# Nanobody swaps against a Copia-like domain

The target is the retrotransposon Copia-like N-terminal domain-containing protein from Aegilops tauschii subsp. strangulata.

Target sequence: ATSSSTAPANLSGQVTEKLTRTNYILWRTQVTPQLHGAGFFGYVDGSLPEPAKLIVTKDKDGKEDTSPNPLHPVWIHEEQHVLGYLLNNLSKEVLVQVTTID

Starting nanobody, numbered sequentially: QVQLQESGGGLVQAGGSLRLTCALSERSLRFLSLGWFRQPPGKEREFVASLGWLGLSTHYTDSVKGRFTISRDNAENTLYLQMNSLKTEDTAVYYCAASRRLSSTSEEYYDYWGQGTQVTVSS

The two are predicted to dock like this:
């Protein structure tokens, strides 16, 4: 098996126009199949759910203990990759609106 | 800052319909994941429906599938929940919420919350 990134073949495809105030339906129609084809739509539709931040275990006395879930940062990293793809396909006008939300 | 305010709740007979409205501050609607949650009397708040970032996905909890429809209107900067075929178990305070994640059904990942609107379904 190759170690190729899951992103290059399908997720690198570009829309005919970046997202503007007026072209959402056309834009979505082009983006959605690319995400499905790359196997990443599950981050968008929630079928690859975010794992818990903490793992809850019990110690020898039956007392609950928590530790960081190592799958959570991996999931976040992959979701952020999808977010980066989506951001790269936004017009500058729209991208400015996204960055002013925080 | 994102601000959310629900309206449209009230008393309705079983089998009836209501449409909840959530007004959001400008410049935020399409760039957030949006959700409806509800808190039935004496129970924990639970997920109802969500609309993913940029409107790319939708989810419904099993008990409302086919009866409730989540939607948005970017021109009015408004999120809706159309609730049809209402049942007494749908009685709850309904909250709209927003998240910066691409999608989530877990309330811990929603950053912005409305104050809630009461829906009461009588038999």
């Amino acid at each position: 098996a190759t170690s190729s990134s899951t992103a290059p073949a399908n997720l690198s495809g570009q829309v005919t126009e970046k997202l503007t105030r007026t072209n959402y339906i056309l834009w979505r129609t082009q983006v959605t199949p690319q995400l499905h084809g790359a196997g990443f739509f599950g981050y968008v539709d929630g079928s690859l759910p975010e794992p818990a931040k903490l793992i809850v275990t019990k110690d020898k006395d039956g007392k609950e203990d928590t530790s960081p879930n190592p799958l959570h940062p991996v999931w976040i990293h992959e979701e952020q990759h999808v977010l980066g793809y989506l951001l790269n396909n936004l017009s500058k006008e729209v991208l400015v609106q996204v960055t002013t939300i925080d | 800052q994102v601000q959310l305010q629900e309206s449209g709740g009230g008393l309705v007979q079983a089998g009836g319909s209501l449409r909840l409205t959530c007004a959001l501050s400008e410049r935020s609607l399409r760039f957030l994941s949006l959700g409806w949650f509800r808190q039935p009397p004496g129970k924990e708040r639970e997920f109802v429906a969500s609309l993913g970032w940029l409107g790319l996905s939708t989810h419904y909890t099993d008990s409302v599938k086919g009866r409730f429809t989540i939607s948005r209107d970017n021109a009015e900067n408004t999120l809706y929940l159309q609730m049809n075929s209402l049942k007494t178990e749908d009685t709850a305070v309904y909250y709209c919420a927003a998240s910066r994640r691409l999608s989530s059904t877990s309330e811990e990942y929603y950053d912005y919350w409305g104050q809630g609107t009461q829906v009461t379904v009588s038999s």

Every structure here, and every gain, loss or tie, is computed rather than measured.

## Trial 1: Arg101→Gly and Leu102→Phe

What happens when these CDR3 neighbors change together in the starting nanobody, the first baseline? Predicted affinity decreases sharply. Arg101 forms a salt bridge with target Glu50, which glycine cannot do, while Leu102 lies against the helix bearing Glu79, Val82 and Leu83. The variant has no reliable pose, and this trial alone cannot separate the swaps.

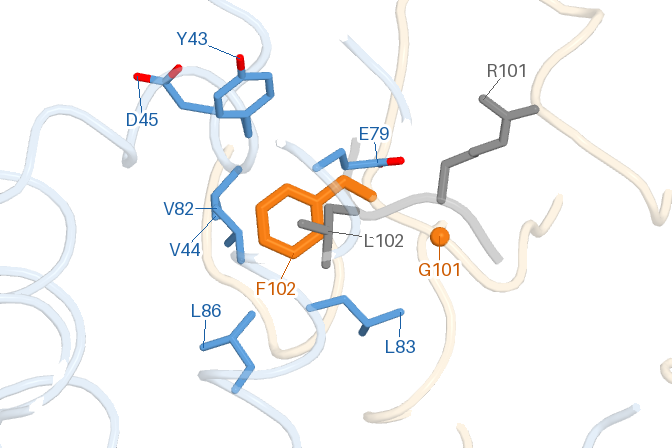
Arg101→Gly and Leu102→Phe overlaid on the earlier pose near target Val44, Glu79 and Leu83, with old side chains gray, new ones orange and target residues blue. Here and below, any dashes link polar atoms that lie close in one sampled model; a bond that most other predictions lack is treated as absent in the text.

## Trial 2: Ser57→Gly and Ser103→Leu

Do these serines, in CDR2 and CDR3, matter? The variant scores level with the baseline, which stays. Both serines hydrogen-bond to the backbone of target Val44. Gly57 only grazes the target, while Leu103 rests against its Asp45 and Gly46, possibly offsetting the lost bonds.

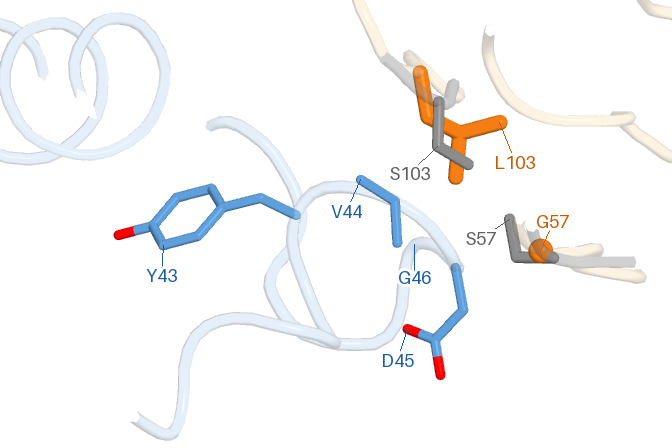
Ser57→Gly and Ser103→Leu beside target Tyr43, Val44, Asp45 and Gly46.

## Trial 3: Arg101→Glu

What does reversing this charge do? It is predicted to weaken binding. Arg101 sits near target Lys53, a like charge, but pairs with Glu50. Glutamate would probably repel that partner, although the new pose is too uncertain to confirm it.

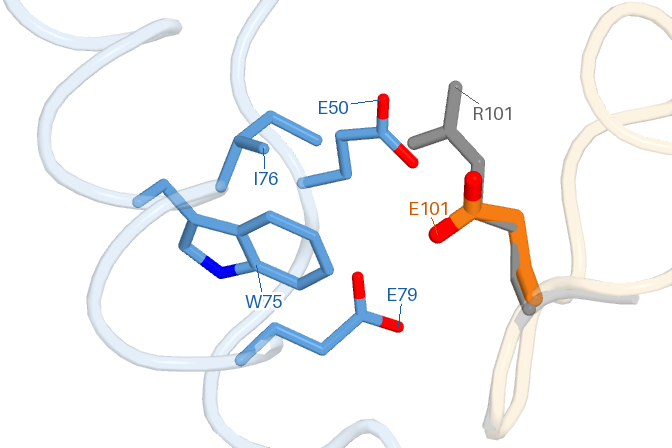
Arg101→Glu overlaid on the earlier pose near target Glu50, Trp75 and Glu79.

## Trial 4: Phe31→Asn and Leu56→Ile

How does a polar CDR1 residue fare alongside a branching change in CDR2? Predicted affinity holds steady, and neither swap is kept. Phe31 covers target Val94, Gln97, Val98 and Ile101, whereas Asn31 reaches only Val98. Ile56 retains leucine's contacts with target Val44 and Leu86, adds Trp27 and Phe41, and meets Arg28 through a backbone hydrogen bond instead of packing. A loss and a gain may cancel.

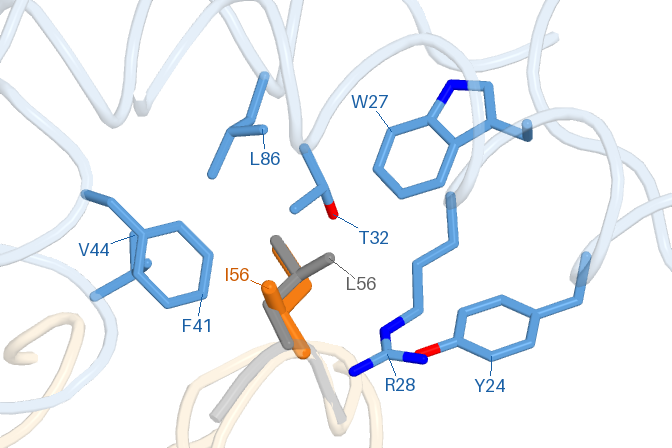
Leu56→Ile among target Trp27, Arg28, Phe41, Val44 and Leu86.

## Trial 5: Leu102→Val

Can valine stand in for leucine? The swap is predicted to destabilize the complex. No dependable pose emerges, but a shorter side chain plausibly struggles to cover target Val82 and Leu83 as leucine does.

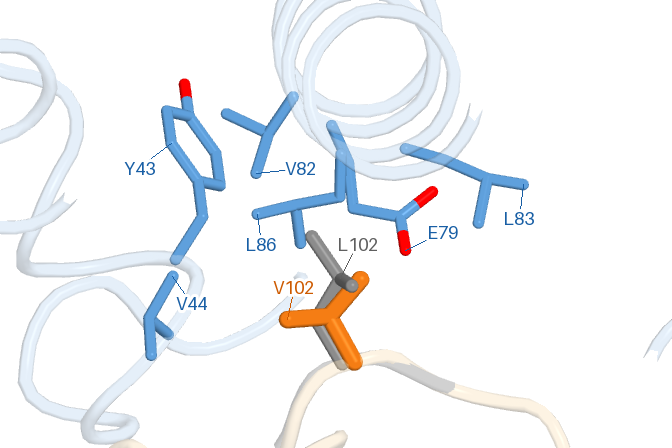
Leu102→Val near target Glu79, Val82 and Leu83.

## Trial 6: Gly55→Trp and Leu102→Asp

What about adding bulk to CDR2 and charge to CDR3? The pair scores below the baseline. Gly55 makes a backbone hydrogen bond to target Tyr24, where tryptophan may not fit. Aspartate would bring negative charge to a largely hydrophobic patch beside target Glu79. Either could be responsible, and the pose is unresolved.

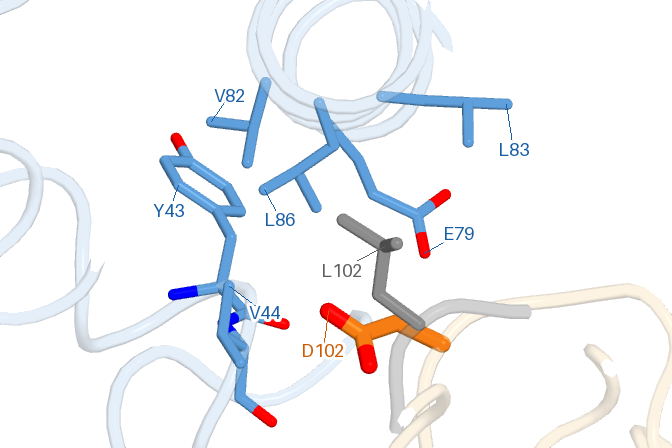
Leu102→Asp overlaid on the earlier pose near target Glu79, Val82 and Leu83.

## Trial 7: Leu102→Phe

What does this swap do alone? Predicted affinity is essentially unchanged, so leucine stays. The ring keeps the packing against target Glu79, Val82 and Leu83 and extends to Tyr43, Val44 and Leu86. However, the backbone bond to Glu79 disappears, as does the hold of binder Tyr109 on target Glu50. Since phenylalanine is tolerated, Arg101→Gly becomes the likely cause of trial 1's drop.

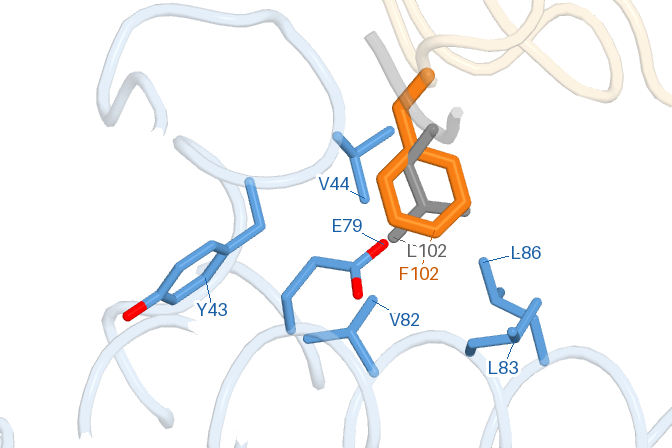
Leu102→Phe among target Tyr43, Val44, Glu79, Val82, Leu83 and Leu86.

## Trial 8: Leu32→Tyr and Tyr109→Ser

What follows when CDR1 gains a tyrosine and CDR3 loses one? Predicted affinity increases, and both swaps enter the baseline. Leu32 touches target Ile101, but Tyr32 finds no lasting partner. Ser109's hydroxyl preserves the hydrogen bond to target Glu50, without the ring's packing on Glu50 and Lys53. Binder Ser103 also settles against target Asp45. These contacts do not readily explain the gain, and neither swap can be credited alone.

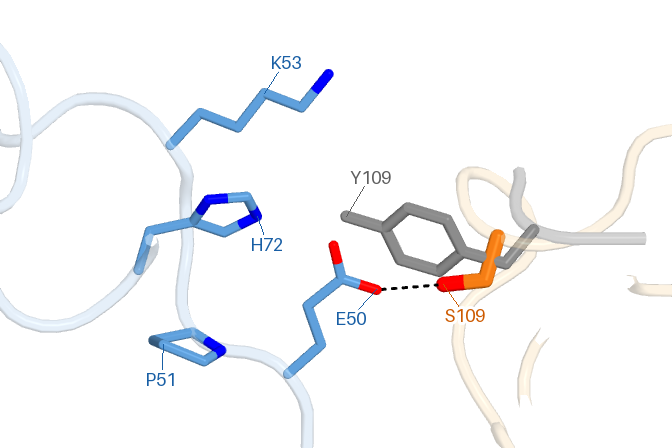
Tyr109→Ser near target Glu50, Pro51, Lys53 and His72.

## Trial 9: Arg101→Trp

Can an aromatic ring do arginine's job? The variant scores far below the baseline. Here Arg101 both pairs with target Glu50 and leans on Trp75. Tryptophan offers surface but no charge, and yields no trustworthy pose. Together with the glycine and glutamate results, this suggests that the salt bridge matters.

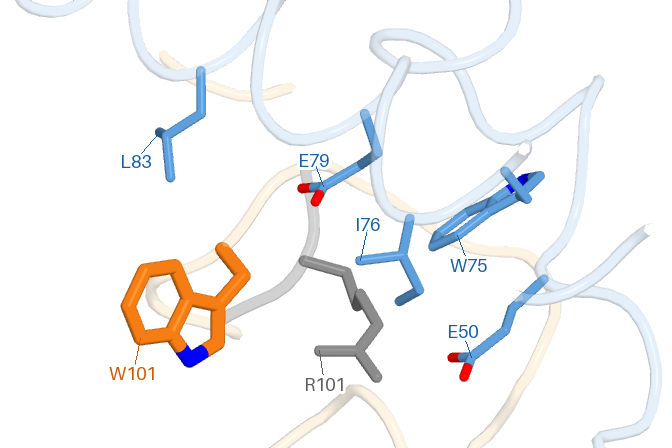
Arg101→Trp near target Glu50, Trp75, Ile76 and Glu79.

## Trial 10: Ser103→Phe

How does a ring fare at position 103? The predicted effect on binding is neutral, and serine stays. Ser103 now hydrogen-bonds to the backbone of target Val44 and Gly46. Phenylalanine trades those bonds for packing along Val44, Asp45 and Gly46, apparently an even exchange, while binder Leu54 loses touch with target Leu19.

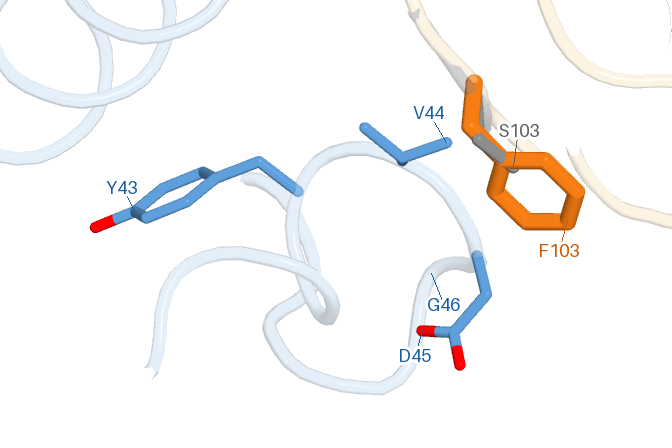
Ser103→Phe beside target Val44, Asp45 and Gly46.

## Trial 11: Leu102→Val

Does valine behave differently in the current baseline? Again it is predicted to weaken binding. This time the contacts are visible: Val102 keeps the backbone bond to target Glu79 and the packing on Val44, Glu79 and Leu83, but misses Val82. Leucine and phenylalanine both reach that residue, so side-chain length seems important.

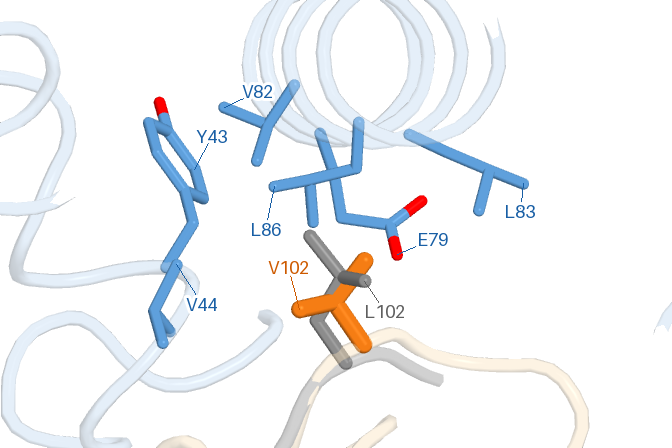
Leu102→Val among target Val44, Glu79, Val82 and Leu83.

## Trial 12: Ser57→Gly

What does this swap do with Ser103 intact? It is predicted to stabilize the complex and joins the baseline. Glycine gives up serine's bond to target Val44 and its packing on Asp45, and the binder also loses contact with target Val94 and Leu19. Yet binder Ser103 gains a backbone-to-backbone hydrogen bond with target Tyr43. Removing the side chain may let CDR3 seat better. Trial 2 had leucine at 103 and a different baseline, which could account for its tie.

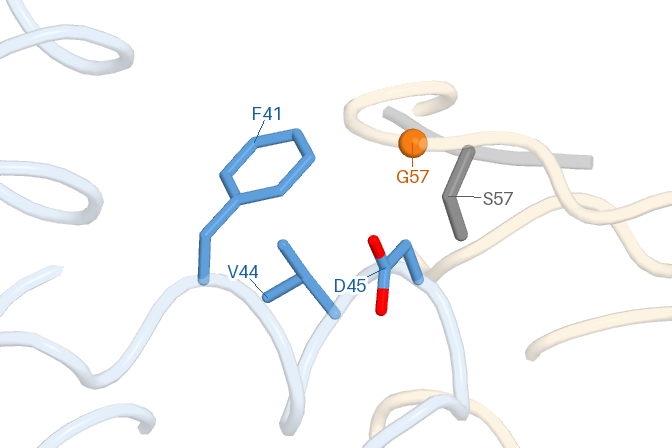
Ser57→Gly near target Phe41, Val44 and Asp45.

## Trial 13: Arg27→His and Ser109→Asp

What comes of changing polar residues in both CDR1 and CDR3? Predicted affinity decreases. Arg27 touches target Asp102 and Ser109 bonds to target Glu50, but neither replacement holds a steady contact. Binder Tyr32 picks up target Ile101, while Ser103 loses its Tyr43 bond and Leu102 leaves Val44. Repulsion between Asp109 and Glu50 is plausible, though the swaps are not tested separately.

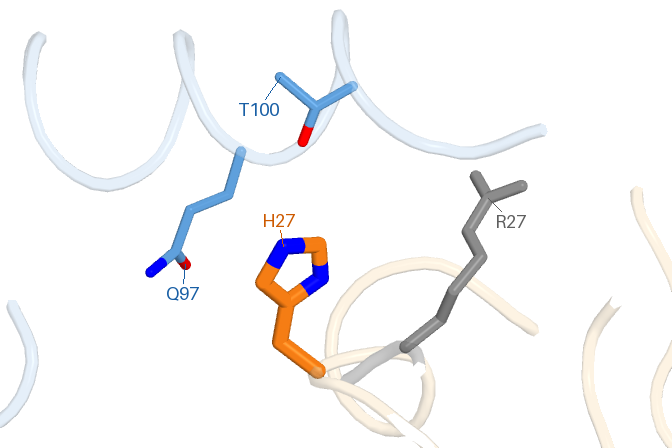
Arg27→His near target Gln97 and Thr100, with the old binder overlaid on the new pose.

## Trial 14: Arg27→Tyr

Does binder position 27 need its charge? The variant scores about the same as the baseline, which stands. Tyrosine trades arginine's contact with target Asp102 for Ile101. Binder Tyr32 also reaches Ile101 and His59 meets target Ser47, but the Ser103 bond to Tyr43 goes. Hydrophobic packing appears a fair substitute here.

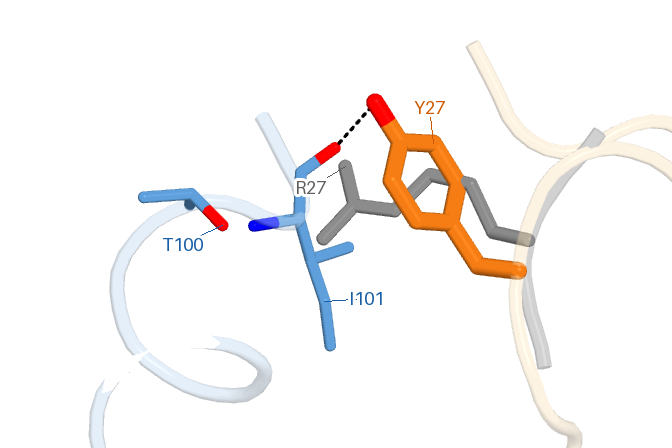
Arg27→Tyr near target Thr100 and Ile101, with the old binder overlaid on the new pose.

## Trial 15: Gly52→Thr and Ser109→Arg

What if both of these small residues grow? The pair is predicted to weaken binding greatly. Thr52, in CDR2, bonds to the backbone of target Val44, which glycine only brushes, and packs against Val44 and Asp45. Arg109 replaces serine's hydrogen bond to target Glu50 with a salt bridge. But binder Arg101 loses its own bridge to Glu50, Leu102 leaves Val44, and Ser103 releases Tyr43. The new contacts seem to displace more valuable ones, though each swap's share is unknown.

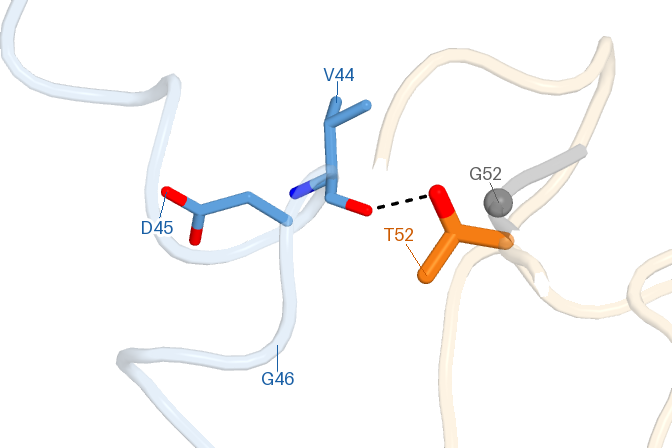
Gly52→Thr beside target Val44, Asp45 and Gly46.

## Trial 16: Arg30→Ser

What does shortening this CDR1 side chain do? It is predicted to strengthen binding and is kept. Arg30 only skims target Arg21, Gln97 and Val98, and serine skims just Val98. Elsewhere, binder His59 gains contact with target Ser47. Removing a positive charge near Arg21 may help, but such faint contacts leave the reason uncertain.

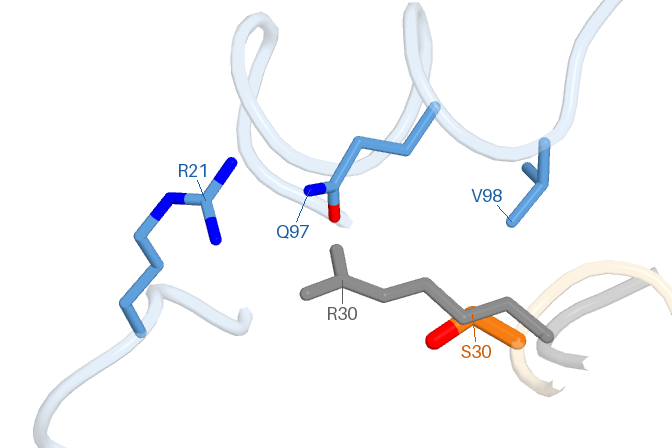
Arg30→Ser near target Arg21, Gln97 and Val98.

## The resulting nanobody

The best design carries Arg30→Ser, Leu32→Tyr, Ser57→Gly and Tyr109→Ser. It scores far above the start, and its interface is predicted with moderate confidence.

Final sequence: QVQLQESGGGLVQAGGSLRLTCALSERSLSFYSLGWFRQPPGKEREFVASLGWLGLGTHYTDSVKGRFTISRDNAENTLYLQMNSLKTEDTAVYYCAASRRLSSTSEESYDYWGQGTQVTVSS

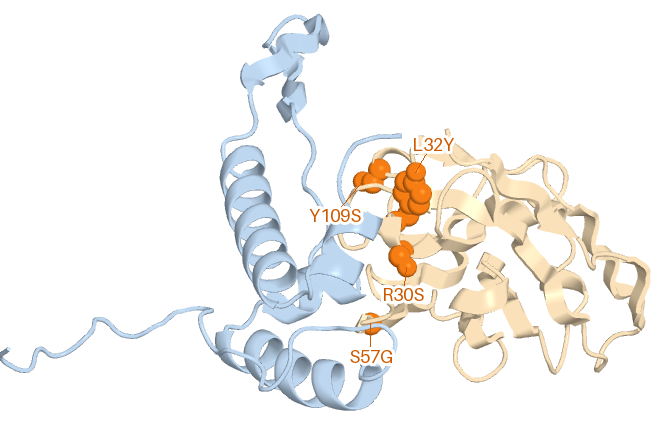
The final complex, with the target pale blue, the binder pale orange and the changed side chains as orange spheres.

## What does this target want from a binder?

In CDR3, the predictions favor arginine at 101, paired with target Glu50, and a hydrophobic residue at 102 long enough to reach target Val82, either leucine or phenylalanine. Serine at 103 bonds to the target backbone at Tyr43 and Gly46, although larger hydrophobic residues are tolerated. Serine at 109 offers Glu50 a neutral hydrogen bond.

In CDR2, Trp53, Leu54 and Leu56 cover a hydrophobic surface formed by target Trp27, Val44, Leu83, Leu86 and Val98, while the backbone at 54 and 55 bonds to target Tyr24. Trp53 and Leu54 are never varied, so their importance rests on contacts alone. In CDR1, Phe31 lies on target Gln97 and Val98, and position 27 accepts arginine or tyrosine. Small residues are favored at the margins, with serine at 30 and glycine at 57.

The predictions argue against replacing Arg101 or shortening Leu102. More tentatively, since the evidence comes from paired swaps, they disfavor bulk at 52 or 55, an acid at 102, and either charge at 109.